Mutating a nanobody against a Cryosericum ferredoxin domain

A phenylalanine, set in a loop between a serine and a cysteine, was the most distinctive residue of the site studied here. It belonged to the target, a (2Fe-2S) ferredoxin domain-containing protein from Cryosericum, and the binder was a nanobody of 125 residues. All structures and outcomes came from computer prediction, and none was confirmed by experiment.

Target sequence: MKSLYICMGSACHLKSAQSILDVFRRKIQEHQLEDVVELKGSFCLGMCAEAVPVKVNDTIVHGITVENASEMFDREVMPLIRGA

Starting nanobody: QVQLQESGGGLVQAGGSLRLSCAASGRPFRIDNMGWFRKAPGKEREFVAAIDLDIDHPYYADSVKGRFAFSRDNAKNTVYLQMNSLKPEDTAVYYCVAIAEELDYSGRLQLYIYWGQGTQVTVSS

Structure prediction before any mutation:
């Protein structure tokens, strides 16, 4: 079971984080990954950016926004869920 | 909603120890994380330590790693921060914080950050 974290930050990204969580929850259901990965919120390392940091176990994925969340899941997040 | 109540702050000499406690109450769908931030005068609020409650996994800011230890009481929504080898630089107001999931009217999960009132920790040289 891998952990997929969406970074909440210091609250400035909460609305974006919620939208990205919704996209990721739908993607997990579509790919039947409910037994492979657990999606949750987390506190970040204090990096403040326009994009929302996401982490798969110990690997951080940068550059995720509401607009690109579906594409970034397929291209950047899914390989980390499936990897090794 | 979630309410957070801190305790355990105070005055301590450098090199000493304190244990902070935070009790969570309320009825969220679930609490994903509980932890601590701190605010020192002239500095921005910074992350200290938290625990992923789903897998019971603590994580720490680099500045406190090895000196602070996080724990929880499984029978209670209470977390503890054991602060050892305290330095004057650790002087701050320490805030308990939680990330909780709650259902809205449409059945969609929303993420909320809840903050406690803060407890003063003062480390004298």
């Amino acid at each position: 079971m891998k952990s997929l974290y969406i970074c909440m930050g210091s609250a400035c990204h909460l609305k974006s984080a919620q939208s990205i969580l919704d996209v990721f929850r739908r993607k997990i259901q579509e790919h039947q990954l409910e037994d492979v990965v657990e999606l949750k919120g987390s506190f970040c390392l204090g990096m403040c950016a326009e994009a929302v940091p996401v982490k798969v176990n110990d690997t951080i994925v940068h550059g995720i926004t509401v607009e690109n969340a579906s594409e970034m899941f397929d291209r950047e997040v899914m390989p980390l869920i499936r990897g090794a | 909603q979630v309410q957070l109540q801190e305790s355990g702050g105070g005055l301590v000499q450098a090199g000493g120890s304190l244990r902070l406690s935070c009790a969570a109450s309320g009825r969220p769908f679930r609490i994903d994380n509980m932890g601590w931030f701190r605010k020192a005068p002239g500095k921005e609020r910074e992350f200290v330590a938290a625990i992923d409650l789903d897998i019971d996994h603590p994580y720490y800011a680099d500045s406190v790693k090895g000196r602070f230890a996080f724990s929880r009481d499984n029978a209670k929504n209470t977390v503890y921060l054991q602060m050892n080898s305290l330095k004057p630089e650790d002087t701050a107001v320490y805030y308990c914080v939680a990330i909780a999931e709650e259902l809205d009217y449409s059945g969609r999960l929303q993420l909320y950050i809840y903050w406690g009132q803060g407890t003063q920790v003062t480390v004298s040289s």

Residues were numbered sequentially along each chain, without an antibody numbering scheme. In the starting model, the nanobody surrounded that phenylalanine, Phe43, with side chains from its framework and its three binding loops, CDR1, CDR2 and CDR3. It also formed salt bridges with the target's Glu38, Lys40 and Asp22. In each round, a script mutated the parent, meaning the best nanobody so far.

Round 1 changed isoleucine 55 to threonine and tyrosine 59 to asparagine in CDR2, and glutamine 110 to tyrosine in CDR3. Against the parent, predicted binding was stronger. Tyr59 had hydrogen-bonded to the target's Ser42 and Phe43 backbone, whereas the shorter Asn59 bonded to the backbone of Phe43 and Cys44. Tyr110 laid its ring against the target's Gln18, which the glutamine had only grazed, and position 55 remained peripheral. Either new contact could have helped, but no single mutation could be credited. All three were carried forward.

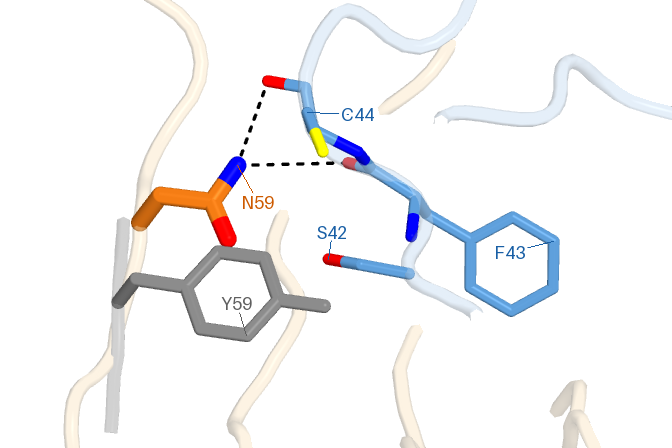
Tyrosine 59 to asparagine beside the target's Ser42, Phe43 and Cys44, with the old side chain gray, the new one orange and target residues blue. Each close-up shows one of several predicted models, with close polar atoms joined by dashes; some don't hold up in repeat predictions, and the text doesn't count them.

Round 2 changed asparagine 33 to isoleucine in CDR1, and isoleucine 99 to asparagine and isoleucine 113 to valine in CDR3. With these mutations, binding was likely to be far poorer. All three original residues had touched the target's Phe43, and both isoleucines had also rested against its Met8. The mutant could not be placed reliably on the target, so its contacts were unknown. Losing a hydrogen bond from Asn33 while thinning the hydrophobic cover around Phe43 was a plausible cause. The parent stayed.

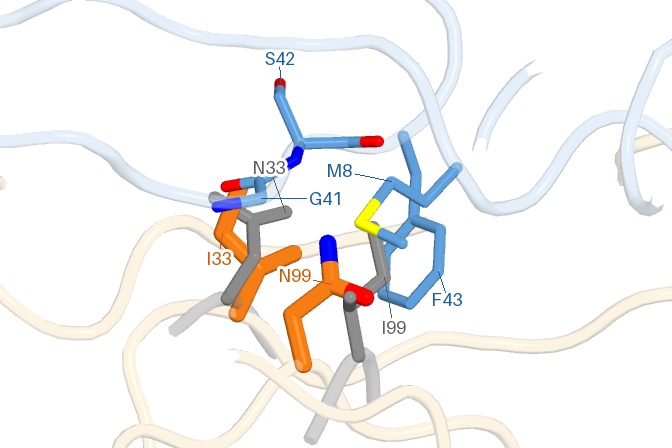
Isoleucine 99 to asparagine and asparagine 33 to isoleucine, with the target's Met8, Gly41, Ser42 and Phe43.

Round 3 changed aspartate 32 to glutamate in CDR1, and my read was a probable loss in affinity. Asp32 had lain against the target's Lys40 and hydrogen-bonded to its Gly41 backbone. The mutant's binding mode was uncertain, but since the charge was unchanged, the extra carbon may have carried the carboxylate past its partner. Aspartate was retained.

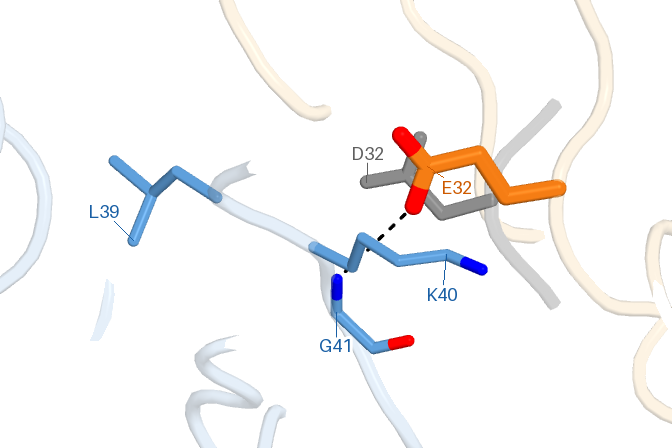
Aspartate 32 to glutamate, near the target's Leu39, Lys40 and Gly41.

Round 4 changed isoleucine 113 to leucine, and predicted binding was weaker than the parent's. Ile113 had contacted the target's Met8, Leu14 and Phe43, while leucine missed Met8. Elsewhere, the binder's Asp52 lost its salt bridge to the target's Lys40. The two isomers differ in where they branch, which suggested that shape mattered in this hydrophobic patch. The mutation was dropped.

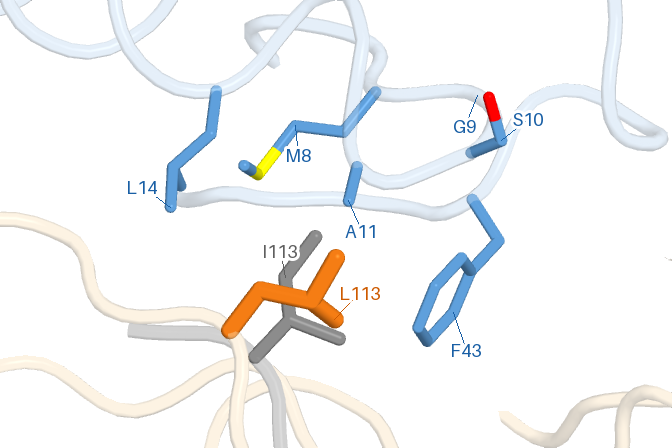
Isoleucine 113 to leucine, among the target's Met8, Ala11, Leu14 and Phe43.

Round 5 combined aspartate 32 to tyrosine, aspartate 52 to threonine in CDR2, and leucine 109 to glutamine in CDR3. Binding was likely to be poorer. Tyr32 lost the hydrogen bond to the target's Gly41, and Thr52 lost both the salt bridge to Lys40 and a hydrogen bond to Tyr5. Gln109 traded the target's Gln18 and Arg25 for Leu21 and the Leu39 backbone. Removing two acids near a lysine looked costly, though the effects could not be separated. None was kept.

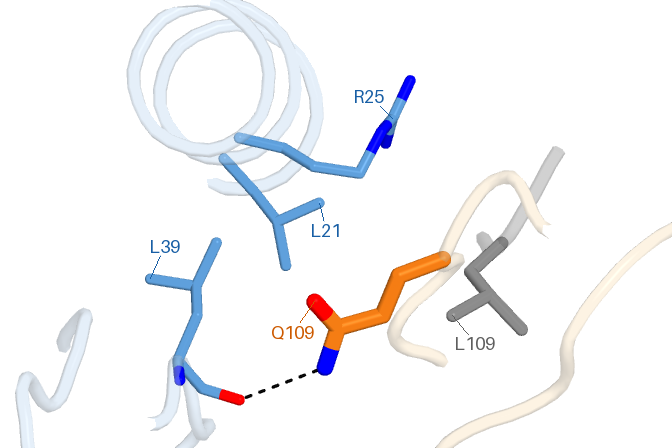
Leucine 109 to glutamine, with the target's Leu21, Arg25 and Leu39.

Round 6 changed arginine 30 to serine in CDR1, which I read as a probable drop in affinity. Arg30 had lain along the target's Glu38, formed a salt bridge with it and hydrogen-bonded to the Leu39 backbone. Serine, short and neutral, made no lasting contact, and the binder's Asp52 again lost its salt bridge. Both reach and positive charge seemed useful here, and arginine stayed.

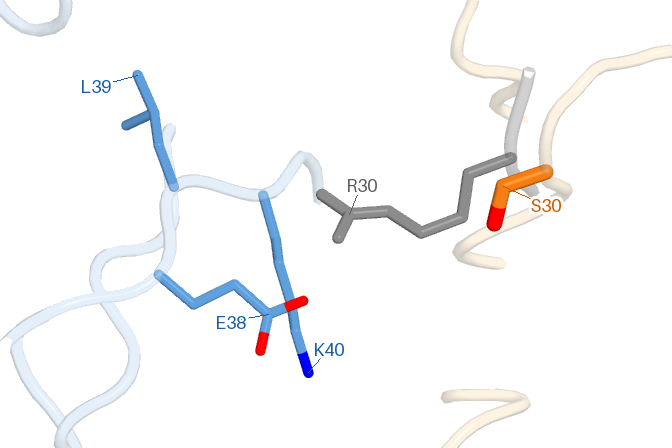
Arginine 30 to serine, opposite the target's Glu38, Leu39 and Lys40.

Round 7 changed alanine 98 to proline in CDR3. Relative to the parent, the prediction was weaker binding. Ala98 had only brushed the target's Phe43, and proline lost even that. Contacts shifted elsewhere: some appeared, but the binder's Asp32 let go of the target's Lys40 and Gly41. Proline restricts the backbone and lacks an amide hydrogen, so it may have distorted the base of the loop. It was discarded.

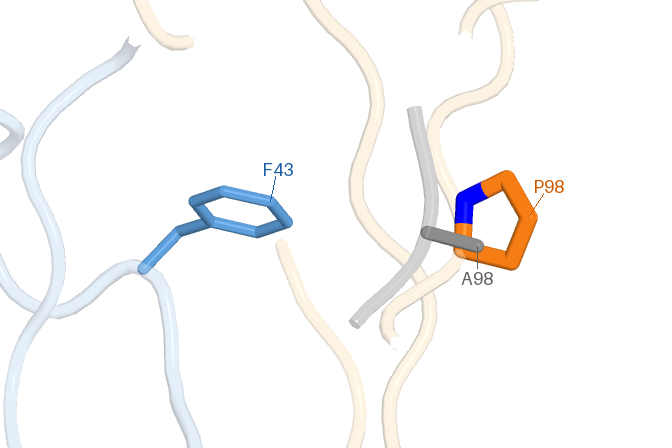
Alanine 98 to proline, near the target's Phe43.

Round 8 changed asparagine 33 to glutamate, and with it binding was likely to be far better. Asn33 had rested against the target's Ser42 and Phe43 and hydrogen-bonded to the Phe43 backbone. Glu33 preserved all of this and added a hydrogen bond to Ser42, while the binder's Ile113 gained contact with the target's Ala11. A carboxylate is a strong hydrogen-bond acceptor, and the longer side chain apparently placed it well against this loop. This mutant became the parent.

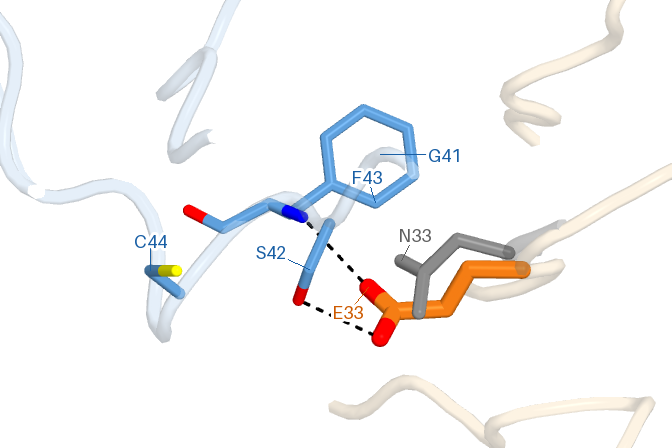
Asparagine 33 to glutamate, against the target's Gly41, Ser42, Phe43 and Cys44.

Round 9 changed phenylalanine 29 to arginine in CDR1, and my read was a probable gain in affinity. Neither side chain made persistent contact with the target, so direct interactions did not explain it. The effect may have been indirect, since CDR3 engaged more fully: the Gly107 backbone bonded to the target's Arg25, Leu109 reached its Leu21, and Leu111 reached its Gly41. Arg29 was carried forward.

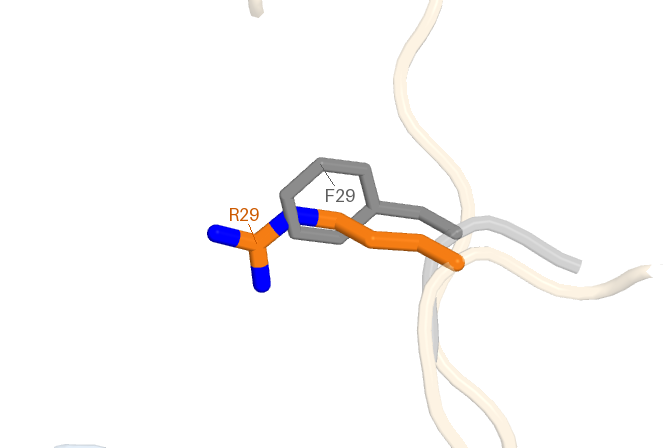
Phenylalanine 29 to arginine, with no target residue close enough to be drawn.

Round 10 changed glycine 107 to tyrosine in CDR3, and modelled binding was weaker than the parent's. The backbone hydrogen bond to the target's Arg25 disappeared, leaving the tyrosine only a glancing contact with it. Glycine can adopt backbone angles that other residues resist, and the bond may have depended on that freedom. Glycine remained.

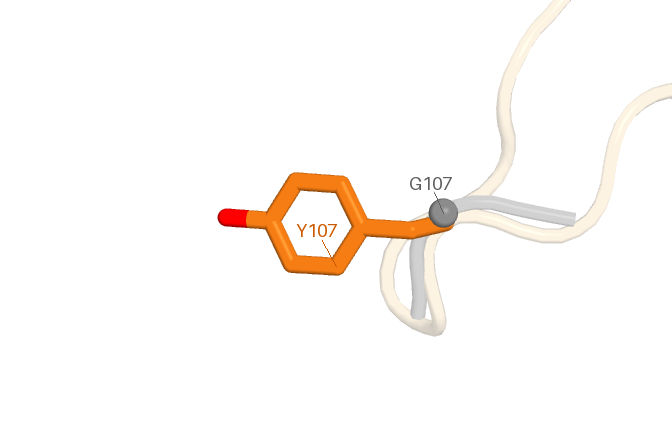
Glycine 107 to tyrosine, with no target residue near enough to be shown.

Round 11 changed arginine 30 to leucine, after which binding was likely to be poorer. Like serine, leucine failed to hold the target's Glu38 or Leu39 backbone. Hydrophobic bulk was apparently no substitute for a long side chain that could donate hydrogen bonds and pair with an acid. The parent was unchanged.

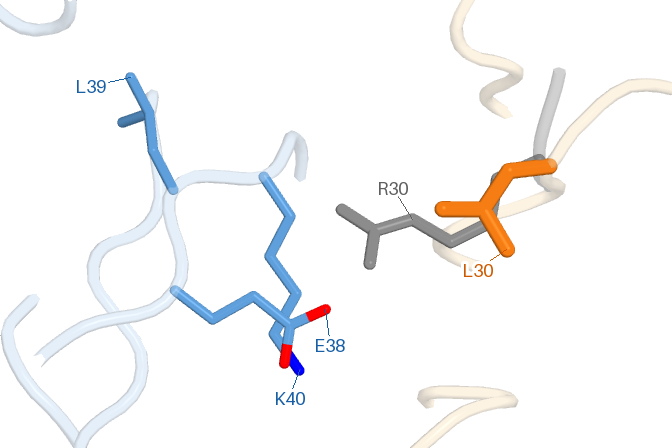
Arginine 30 to leucine, facing the target's Glu38, Leu39 and Lys40.

Round 12 changed tyrosine 110 to tryptophan, and I read the prediction as probably no real difference. Both rings lay against the target's Gln18, although the binder's neighboring Leu111 slipped off the target's Gly41. The position seemed to accept either aromatic, with nothing to gain from the larger one, so tyrosine stayed.

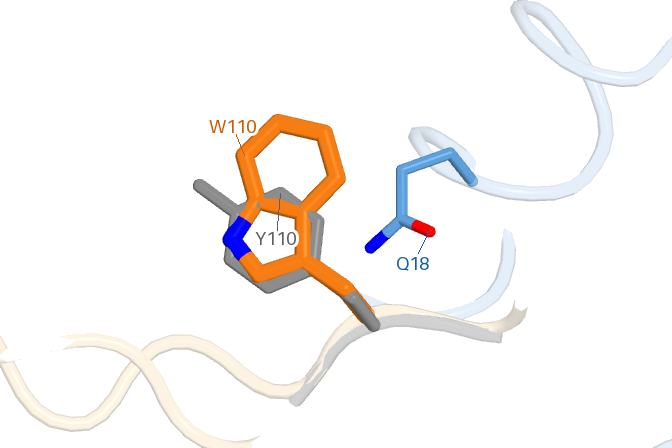
Tyrosine 110 to tryptophan, beside the target's Gln18.

Round 13 combined glutamate 33 to aspartate with arginine 108 to phenylalanine and leucine 109 to phenylalanine in CDR3. Against the parent, predicted binding was far weaker. Asp33 kept the charge but lost the hydrogen bond to the target's Ser42, presumably for lack of reach. Phe108 gave up the salt bridge to the target's Asp22, and Phe109 left Gln18 and Leu21, holding only Arg25 through its backbone. Any of these losses could have contributed, and the set was rejected.

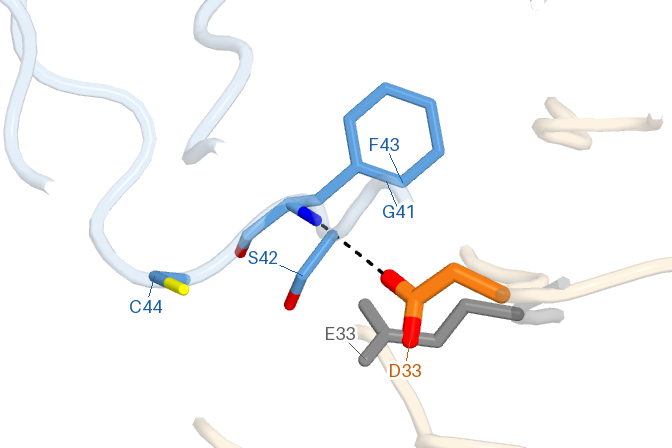
Glutamate 33 to aspartate, with the target's Gly41, Ser42, Phe43 and Cys44.

Round 14 changed arginine 108 to asparagine, and binding was likely to be poorer. The salt bridge to Asp22 on the target's helix vanished, and the short, neutral asparagine found no stable partner. With no other contact changes evident, that charge pair appeared to be worth having. Arginine was retained.

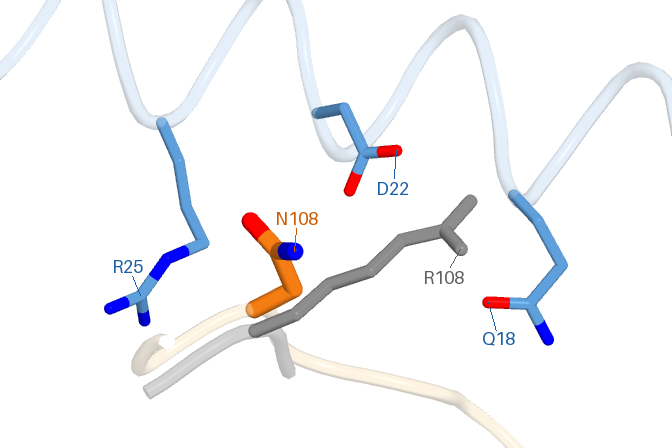
Arginine 108 to asparagine, near the target's Gln18, Asp22 and Arg25.

Round 15 changed aspartate 32 to tyrosine on its own, and my read was a probable large loss in affinity. The ring lay against the target's Lys40 and Gly41 but did not reproduce the hydrogen bond to the Gly41 backbone. The binder's Arg30 and Gly107 also lost their hydrogen bonds to the target. Together with the earlier glutamate, this suggested that the spot suited a compact acid. Asp32 stayed.

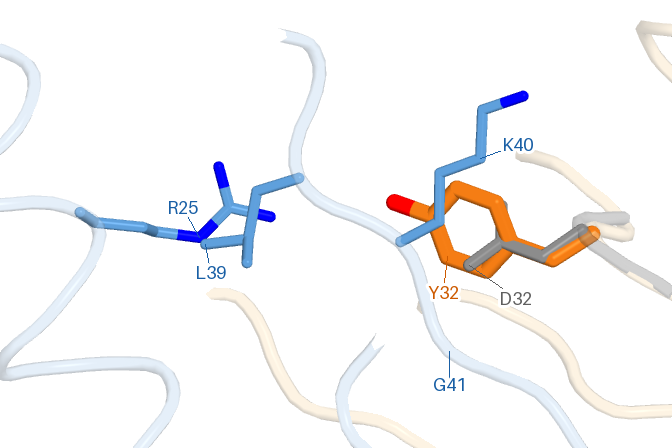
Aspartate 32 to tyrosine, with the target's Arg25, Leu39, Lys40 and Gly41.

Round 16 changed glutamate 33 to glutamine, aspartate 52 to glutamate and glycine 107 to lysine. Compared with the parent, computed binding was far weaker. Gln33 kept the glutamate's contacts, and Glu52 still bonded to the target's Tyr5 and Lys40, though it no longer lay along the lysine. Lys107 lost the backbone bond to the target's Arg25 and put a positive charge near it. This round alone could not apportion the loss, and none of the mutations was kept.

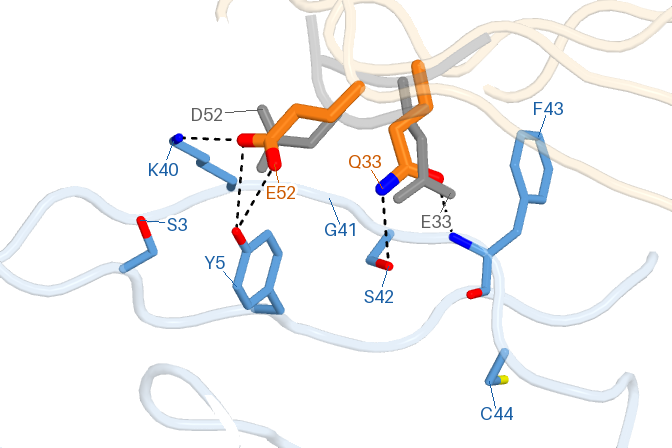
Glutamate 33 to glutamine and aspartate 52 to glutamate, with the target's Tyr5, Lys40, Ser42 and Phe43.

Round 17 changed only glutamate 33 to glutamine, and binding was likely to be far poorer. Glutamine made the same contacts with the target's Ser42 and Phe43, so these did not explain the result. However, the binder's framework residues Phe37 and Phe47 both lost the target's Gly46, and Phe37 also lost Ser10. Because glutamine matches glutamate in length, I inferred that the charge mattered, perhaps by strengthening the hydrogen bonds. This mutation alone could have accounted for the previous round's loss, and Glu33 stayed.

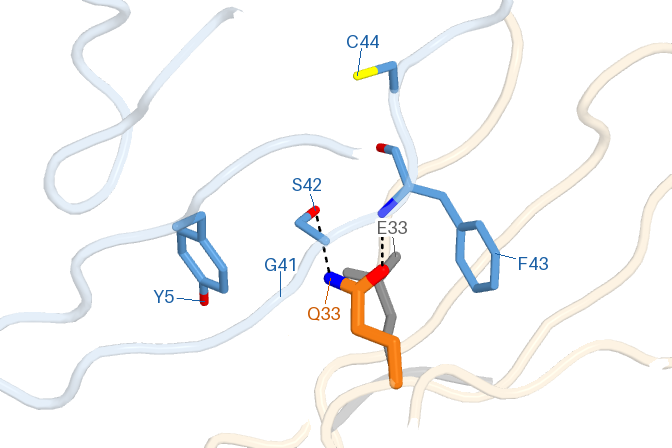
Glutamate 33 to glutamine, beside the target's Gly41, Ser42, Phe43 and Cys44.

Round 18 changed aspartate 52 to asparagine, and my read was a probable decline in affinity. Asparagine kept the hydrogen bond to the target's Tyr5 but lost the salt bridge to Lys40 and the close packing against both. The two side chains are nearly the same shape, which pointed to charge as the missing ingredient. The parent stood.

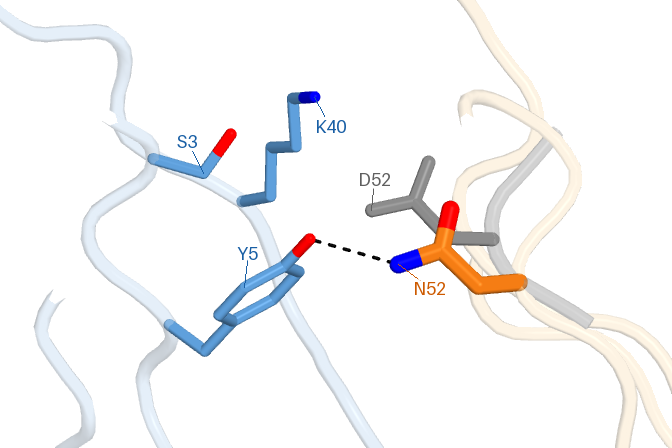
Aspartate 52 to asparagine, with the target's Ser3, Tyr5 and Lys40.

The best design overall was the one from round 9. It carried phenylalanine 29 to arginine, asparagine 33 to glutamate, isoleucine 55 to threonine, tyrosine 59 to asparagine and glutamine 110 to tyrosine. Its interface was modelled with confidence, and its predicted binding was far stronger than that of the starting nanobody.

Final nanobody: QVQLQESGGGLVQAGGSLRLSCAASGRPRRIDEMGWFRKAPGKEREFVAAIDLDTDHPNYADSVKGRFAFSRDNAKNTVYLQMNSLKPEDTAVYYCVAIAEELDYSGRLYLYIYWGQGTQVTVSS

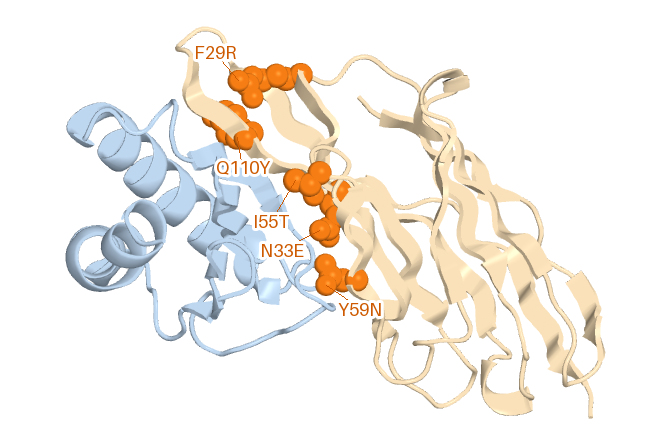
The final complex, with the target pale blue, the binder pale orange and the side chains that differ from the start as orange spheres.

Overall, the predictions favored a hydrophobic enclosure for the target's Phe43 and nearby Met8, supplied by the binder's Phe37, Phe47, Val97, Ile99, Leu111 and Ile113. Beside it, they favored glutamate at binder position 33, with both the reach and the charge to engage the target's Ser42 and Phe43 backbone. They also favored complementary charges: aspartates at binder positions 32 and 52 near the target's Lys40, and arginines at 30 and 108 opposite its Glu38 and Asp22. Along the target's helix, the preferred binder had glycine at 107 and either tyrosine or tryptophan at 110. Arginine at 29 was favored without any steady contact of its own.

The changes to avoid, by these predictions, were neutralizing those charged contacts, enlarging the binder's Asp32 or Gly107, and placing proline at 98. Even conservative swaps, such as leucine at 113 or glutamine at 33, lowered predicted binding, suggesting that this target called for a close match in both shape and charge.